Interviewer: The target is a fibronectin type-III domain of human usherin.

Target sequence: SILPPSITALSAVALHLSWSVPEKSNGVIKEYQIRQVGKGLIHTDTTDRRQHTVTGLQPYTNYSFTLTACTSAGCTSSEPFLGQTLQAAPE

Starting minibinder: SPVTRADFTPAEKEQLNDIGAIIRDLIESGEPREEIGAVVDAAYDALRDMTKRVRRERRAAAQ

Predicted starting complex, target first:
């Protein structure tokens, strides 16, 4: 099992994601992948940075993501987790 | 008159503080310019929205 990332809403259009190394890596982690539900792969981390800022989002909107960690033997994904952008003034 | 930090709500100031803390952590960690830039862009987006709110409220108060 992989713990979902921590999410911080930075603005009405941006979310910051950060995550921990899996509890049981079972090998050398080659990369992490962030997928946005409904959009697909949005970020690949090959340098063990374990954070990413998602931009270009809509105000006051829920977004769902999964985190995938991969070794040479394969990949495991987290359950979907949700983040919500902040509100903006109406038009 | 120009919009300053004194015009922002406590919640808006906390949002800017959170963004600032993330930027500092990224710089200290040696994160690539692109990742730091994304958070800096979020700060500018937030400031633009806050400024629009302040100006809208000033216009309403002048009526």
């Amino acid at each position: 099992s992989i713990l979902p990332p921590s999410i911080t809403a930075l603005s009405a259009v941006a979310l910051h994601l950060s995550w921990s190394v899996p509890e049981k890596s079972n090998g050398v982690i080659k990369e992490y992948q962030i997928r946005q539900v409904g959009k697909g792969l949005i970020h690949t981390d090959t340098t063990d940075r374990r954070q990413h800022t998602v931009t270009g989002l809509q105000p006051y909107t829920n977004y769902s993501f999964t985190l995938t960690a991969c070794t040479s033997a394969g990949c495991t994904s987290s359950e979907p987790f949700l983040g919500q952008t902040l509100q903006a003034a109406p038009e | 008159s120009p919009v300053t930090r004194a015009d922002f709500t406590p919640a808006e100031k906390e949002q800017l503080n959170d963004i600032g803390a993330i930027i500092r952590d990224l710089i200290e960690s040696g994160e690539p310019r692109e990742e730091i830039g994304a958070v800096v862009d979020a700060a500018y987006d937030a400031l633009r929205d806050m400024t629009k709110r302040v100006r809208r409220e000033r216009r309403a108060a002048a009526q």

Designer: Every structure and every effect on binding here is a computer prediction, not a measurement.

Interviewer: The first variant changes the binder from L to E at position 26 and E to K at position 31. What happens?

Designer: L26 rests against target Q51, and E31, in a loop, forms a salt bridge with target R49. The predicted effect is negative, and the binder cannot be placed reliably. Lysine may repel the arginine, but the two replacements cannot be judged separately. The starting design remains the template, the sequence that further variants build on.

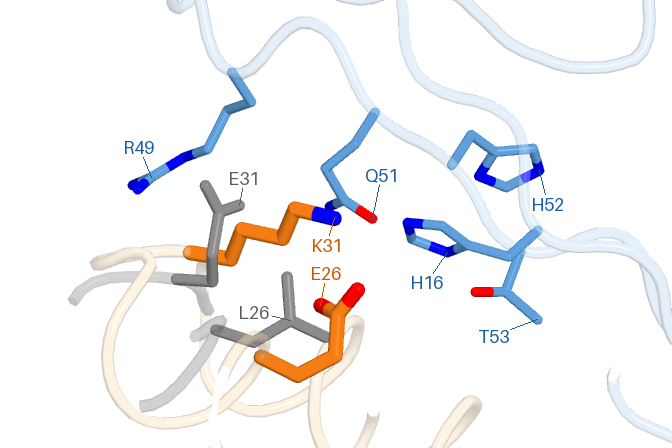
L to E at position 26 and E to K at position 31 are laid onto the earlier pose, with old side chains gray, new ones orange, and target H16, R49, Q51, H52 and T53 blue. Dashes in these pictures mark polar contacts in a single prediction; only those that persist from model to model count as bonds in the text.

Interviewer: What about E to M at position 31 alone, replacing that partner of target R49?

Designer: The predicted effect is neutral, so the template stays. Methionine gives up the salt bridge but still lies against R49, which suggests that an uncharged contact can serve here.

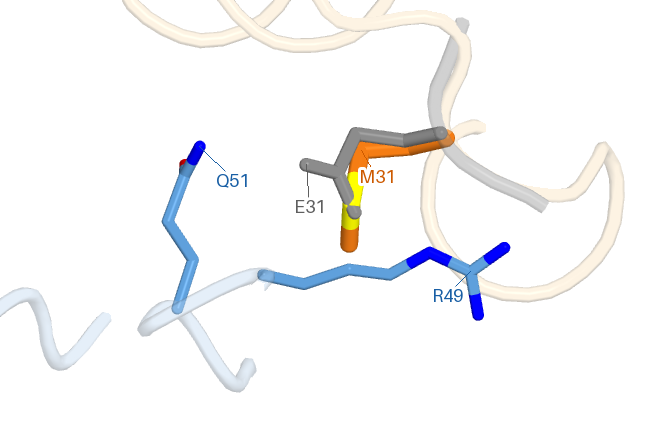
E to M at position 31 is shown with target R49 and Q51.

Interviewer: And A to V at position 38, in the binder's second helix?

Designer: A38 touches target T53. This also comes out neutral and is not kept. Valine still meets T53, and binder D18 gains a contact with target T8, but others go, including the hydrogen bond from binder E35 to target H52.

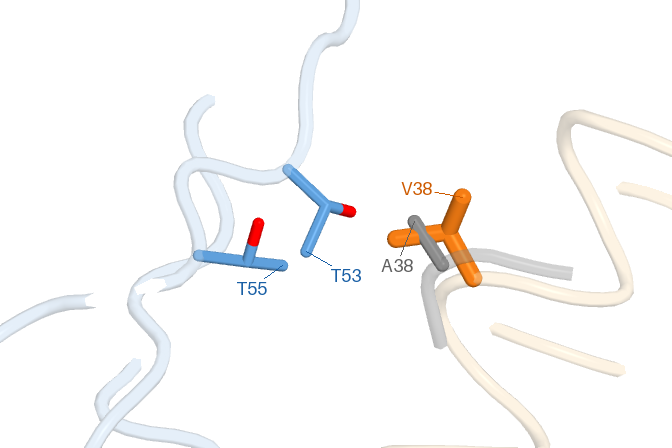
A to V at position 38 appears beside target T53 and T55.

Interviewer: In the first helix, what does I to Q at position 22 do?

Designer: I22 lies against target T8 and H16. Replacing it has a negative predicted effect, with no dependable pose. A polar amide probably covers this patch of the target less well than a branched hydrocarbon.

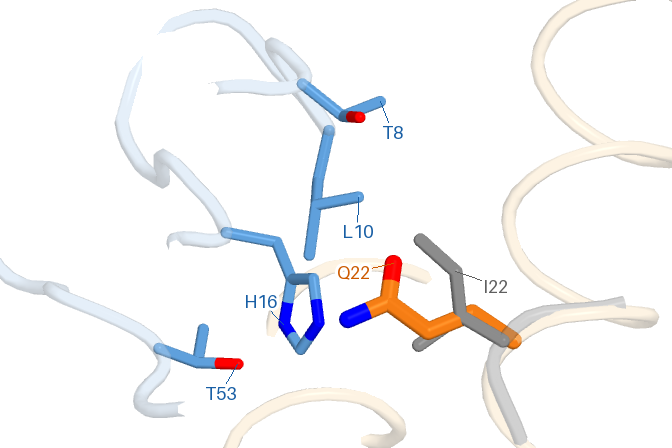
I to Q at position 22 is laid onto the earlier pose, near target T8, L10, H16 and T53.

Interviewer: How does E to R at position 28 fare?

Designer: E28 has no consistent contact with the target. The prediction is neutral, and the template is unchanged. Arginine finds no partner either, which may be why the charge reversal is tolerated, although the backbone of binder G30 loses its hydrogen bond to target R49.

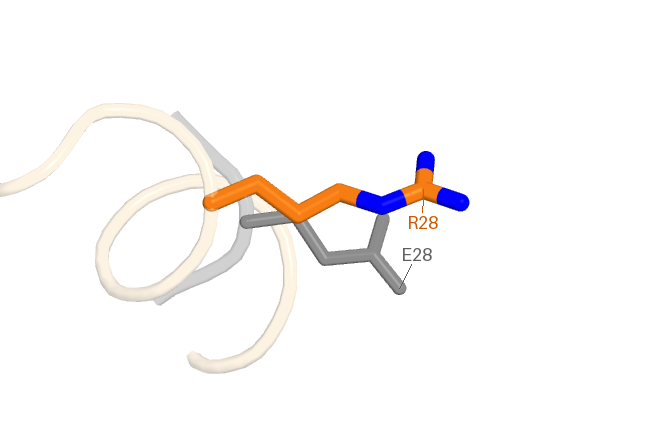
E to R at position 28 is shown with no target residue close enough to draw.

Interviewer: Suppose E to D at position 31 comes with D to Q at position 49.

Designer: Binder E31 pairs with target R49, while binder D49 only grazes target A12 and A88. Together the replacements have a positive predicted effect, and both enter the template. D31 keeps the salt bridge with a shorter side chain. Binder Q49 settles against target A88 and hydrogen-bonds to the backbone of target A89. Glutamine's longer reach plausibly helps, but neither replacement can take the credit alone.

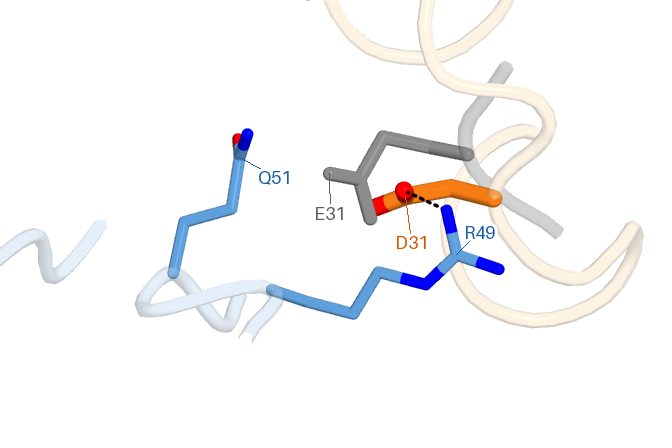
E to D at position 31 is drawn with target R49 and Q51.

Interviewer: What follows from I to R at position 22 plus L to I at position 26?

Designer: In this template, I22 contacts target L10 and H16, and L26 contacts target Q51. The predicted effect is strongly negative, and no reliable pose emerges. As with glutamine, a polar side chain at 22 may spoil a hydrophobic contact, though the isoleucine at 26 could also contribute.

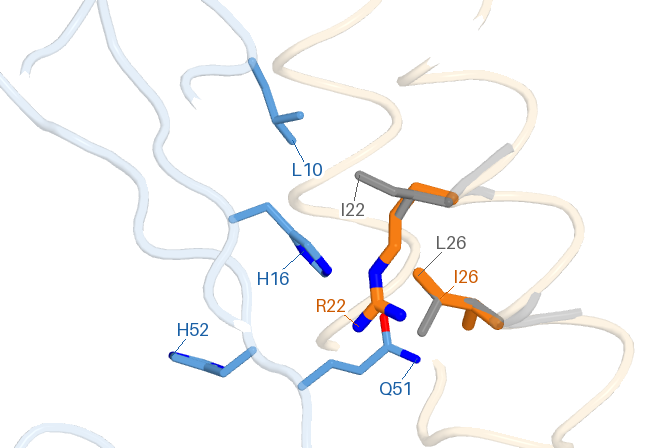
I to R at position 22 and L to I at position 26 are laid onto the earlier pose, with target L10, H16, Q51 and H52.

Interviewer: And S to Q at position 29?

Designer: S29 hydrogen-bonds to target R49 through its backbone. Here the predicted effect is positive, so Q29 joins the template. It lies against R49 in place of that bond, and the longer side chain may offer the arginine more surface to rest on.

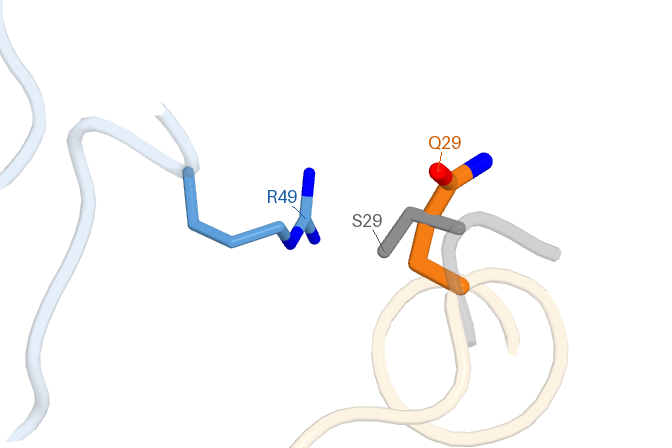
S to Q at position 29 appears next to target R49.

Interviewer: What about L to P at position 26?

Designer: L26 still leans on target Q51. The prediction is strongly negative. Proline merely brushes target R49, and binder V39 leaves target T53, although binder D18 and I22 pick up target T8. Proline lacks the backbone NH that helical hydrogen bonding needs, so it probably distorts the first helix.

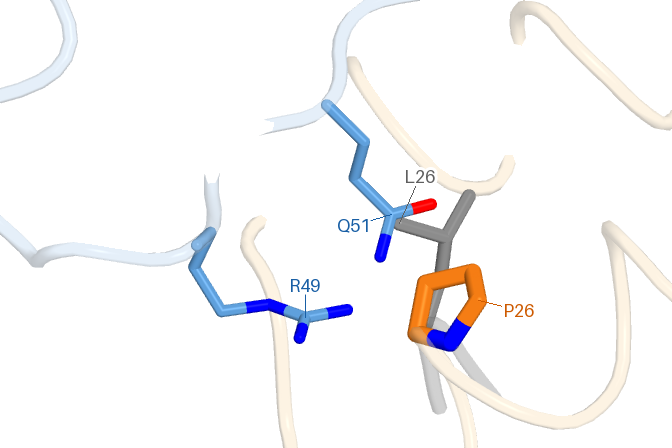
L to P at position 26 is shown with target R49 and Q51.

Interviewer: Take D to E at position 31 together with A to V at position 38.

Designer: D31 forms the salt bridge to target R49, and A38 touches target T53. This pair has a large negative predicted effect. Both new residues keep those contacts, but binder E35 loses its hold on target H52 and its hydrogen bond to the backbone of T53. That loss may be the cost. Valine alone is neutral in the starting design, so the blame could lie with glutamate, the combination or the changed template.

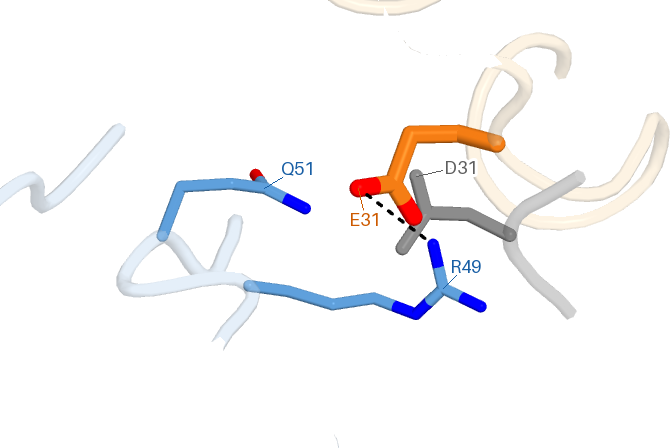
D to E at position 31 is drawn beside target R49 and Q51.

Interviewer: How about L to Q at position 26, again replacing the leucine on target Q51?

Designer: The predicted effect is strongly positive, and Q26 is carried forward. Yet glutamine only skims target R49, and binder E35 loses its hydrogen bond to the backbone of target T53, so the contacts do not explain the gain. Perhaps this polar edge suits an uncharged polar residue that, unlike proline, sits comfortably in a helix.

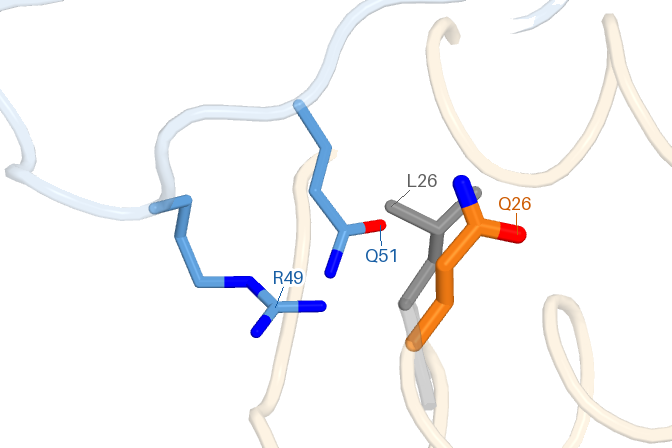
L to Q at position 26 appears with target R49 and Q51.

Interviewer: What does D to G at position 18 change?

Designer: D18 has no lasting partner on the target. The predicted effect is neutral, and aspartate stays. Glycine makes no steady contact either, and binder Q15 slips off target L86 without apparent cost.

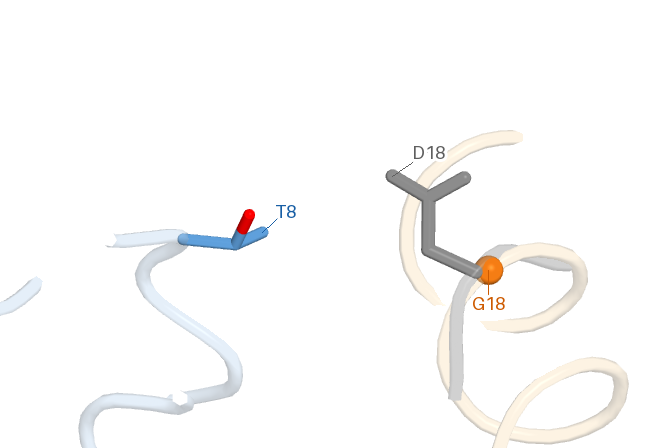
D to G at position 18 is shown near target T8.

Interviewer: And D to K at position 45?

Designer: D45 sits against target V13. The variant is strongly negative in the prediction. Lysine still touches V13, but distant contacts rearrange: binder A38 moves from target T53 to T55, binder D31 no longer rests against target R49, and binder E35 loses its hydrogen bond to target H52. The extra length or reversed charge may alter how the second helix sits.

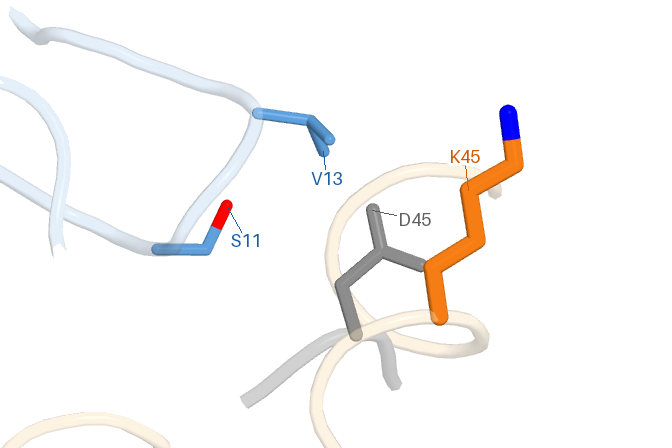
D to K at position 45 is drawn with target S11 and V13.

Interviewer: Further along that helix, what about R to M at position 56?

Designer: R56 scarcely reaches target A89. The result is predicted to be neutral, leaving the template as it is. Methionine has no stable contact, so this position seems peripheral.

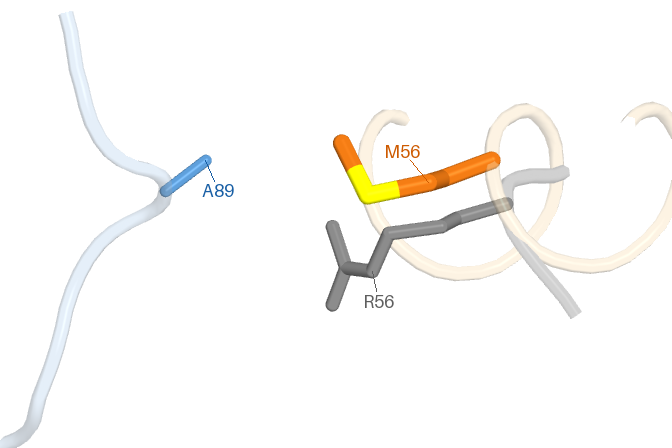
R to M at position 56 appears near target A89.

Interviewer: What happens with A to Y at position 42?

Designer: A42 nestles against target L10. The predicted effect is strongly negative. Tyrosine reaches target T8 and L10, but the pose shifts. Binder I19 loses L10, and binder Q15 loses both its hydrogen bond to the L10 backbone and its contact with target L86. The ring is probably too large for the space.

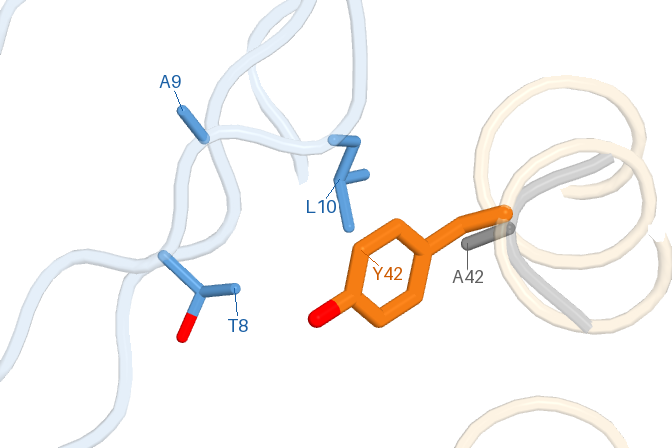
A to Y at position 42 is shown with the old binder laid onto the new pose, beside target T8, A9 and L10.

Interviewer: And A to L at position 42, replacing the same alanine on target L10?

Designer: That gives a negative predicted effect. Leucine meets target A14 and T55 instead of L10, while binder A38 loses target T53 and binder E35 loses its hydrogen bond to target H52. Crowding again seems likely, though milder than with tyrosine.

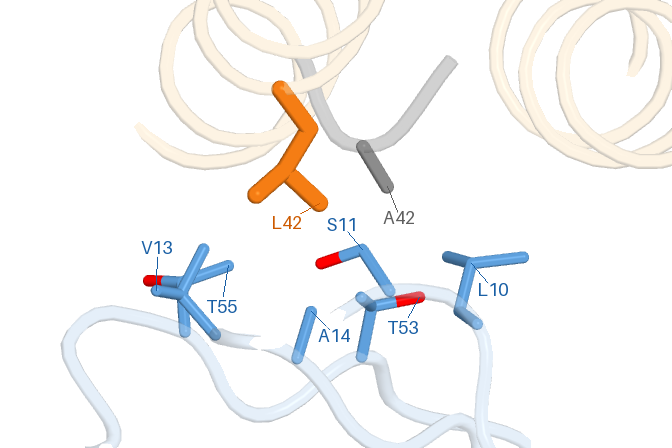
A to L at position 42 is drawn among target L10, S11, V13, A14, T53 and T55.

Interviewer: What if Q to I at position 26 accompanies A to L at position 42?

Designer: Q26 lightly touches target R49, and A42 rests on target L10. The predicted effect is strongly negative, with no trustworthy pose. Since the drop exceeds that for L42 alone, trading glutamine for a hydrophobic, beta-branched residue appears to add harm of its own.

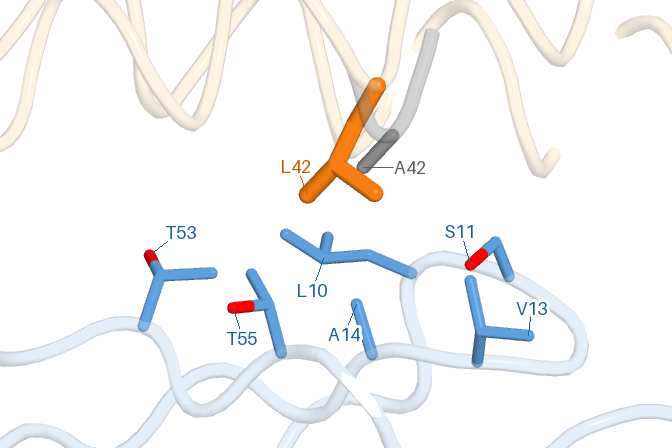
A to L at position 42 in this paired variant is shown with target L10, S11, V13, A14, T53 and T55.

Interviewer: Which design comes out best overall?

Designer: The template carrying L to Q at position 26, S to Q at position 29, E to D at position 31 and D to Q at position 49. Against the start, the predicted effect is strongly positive, and the interface is modelled with confidence.

Final sequence: SPVTRADFTPAEKEQLNDIGAIIRDQIEQGDPREEIGAVVDAAYDALRQMTKRVRRERRAAAQ

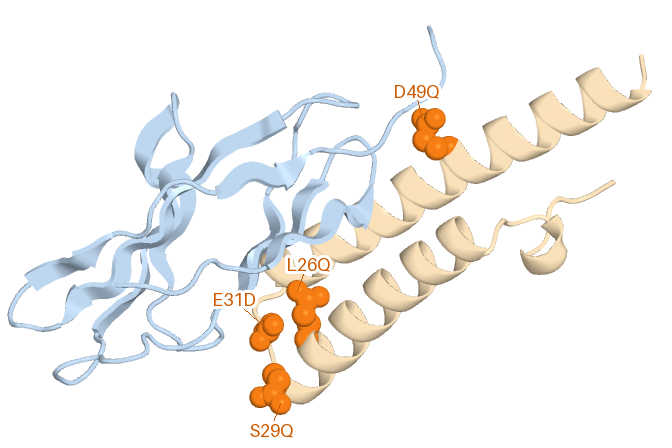
The whole final complex shows the target in pale blue and the binder in pale orange, with side chains that differ from the start as orange spheres.

Interviewer: So what does this target want from a binder?

Designer: The predictions favor a compact hydrophobic center: binder I19 and A42 on target L10, binder I22 on target H16, and binder A38 and V39 on target T53. Polar side chains surround it. Binder Q15 and Q49 hydrogen-bond to the target backbone at L10 and A89, binder E35 bonds to target H52, and binder D45 lies against target V13. Around target R49, the favored arrangement is acidic and polar, with salt bridges from binder D25 and D31, binder Q29 alongside, and glutamine at binder position 26.

The predictions argue against bulk at binder position 42, polar or charged residues at 22, lysine at 45, and proline, or probably isoleucine, at 26.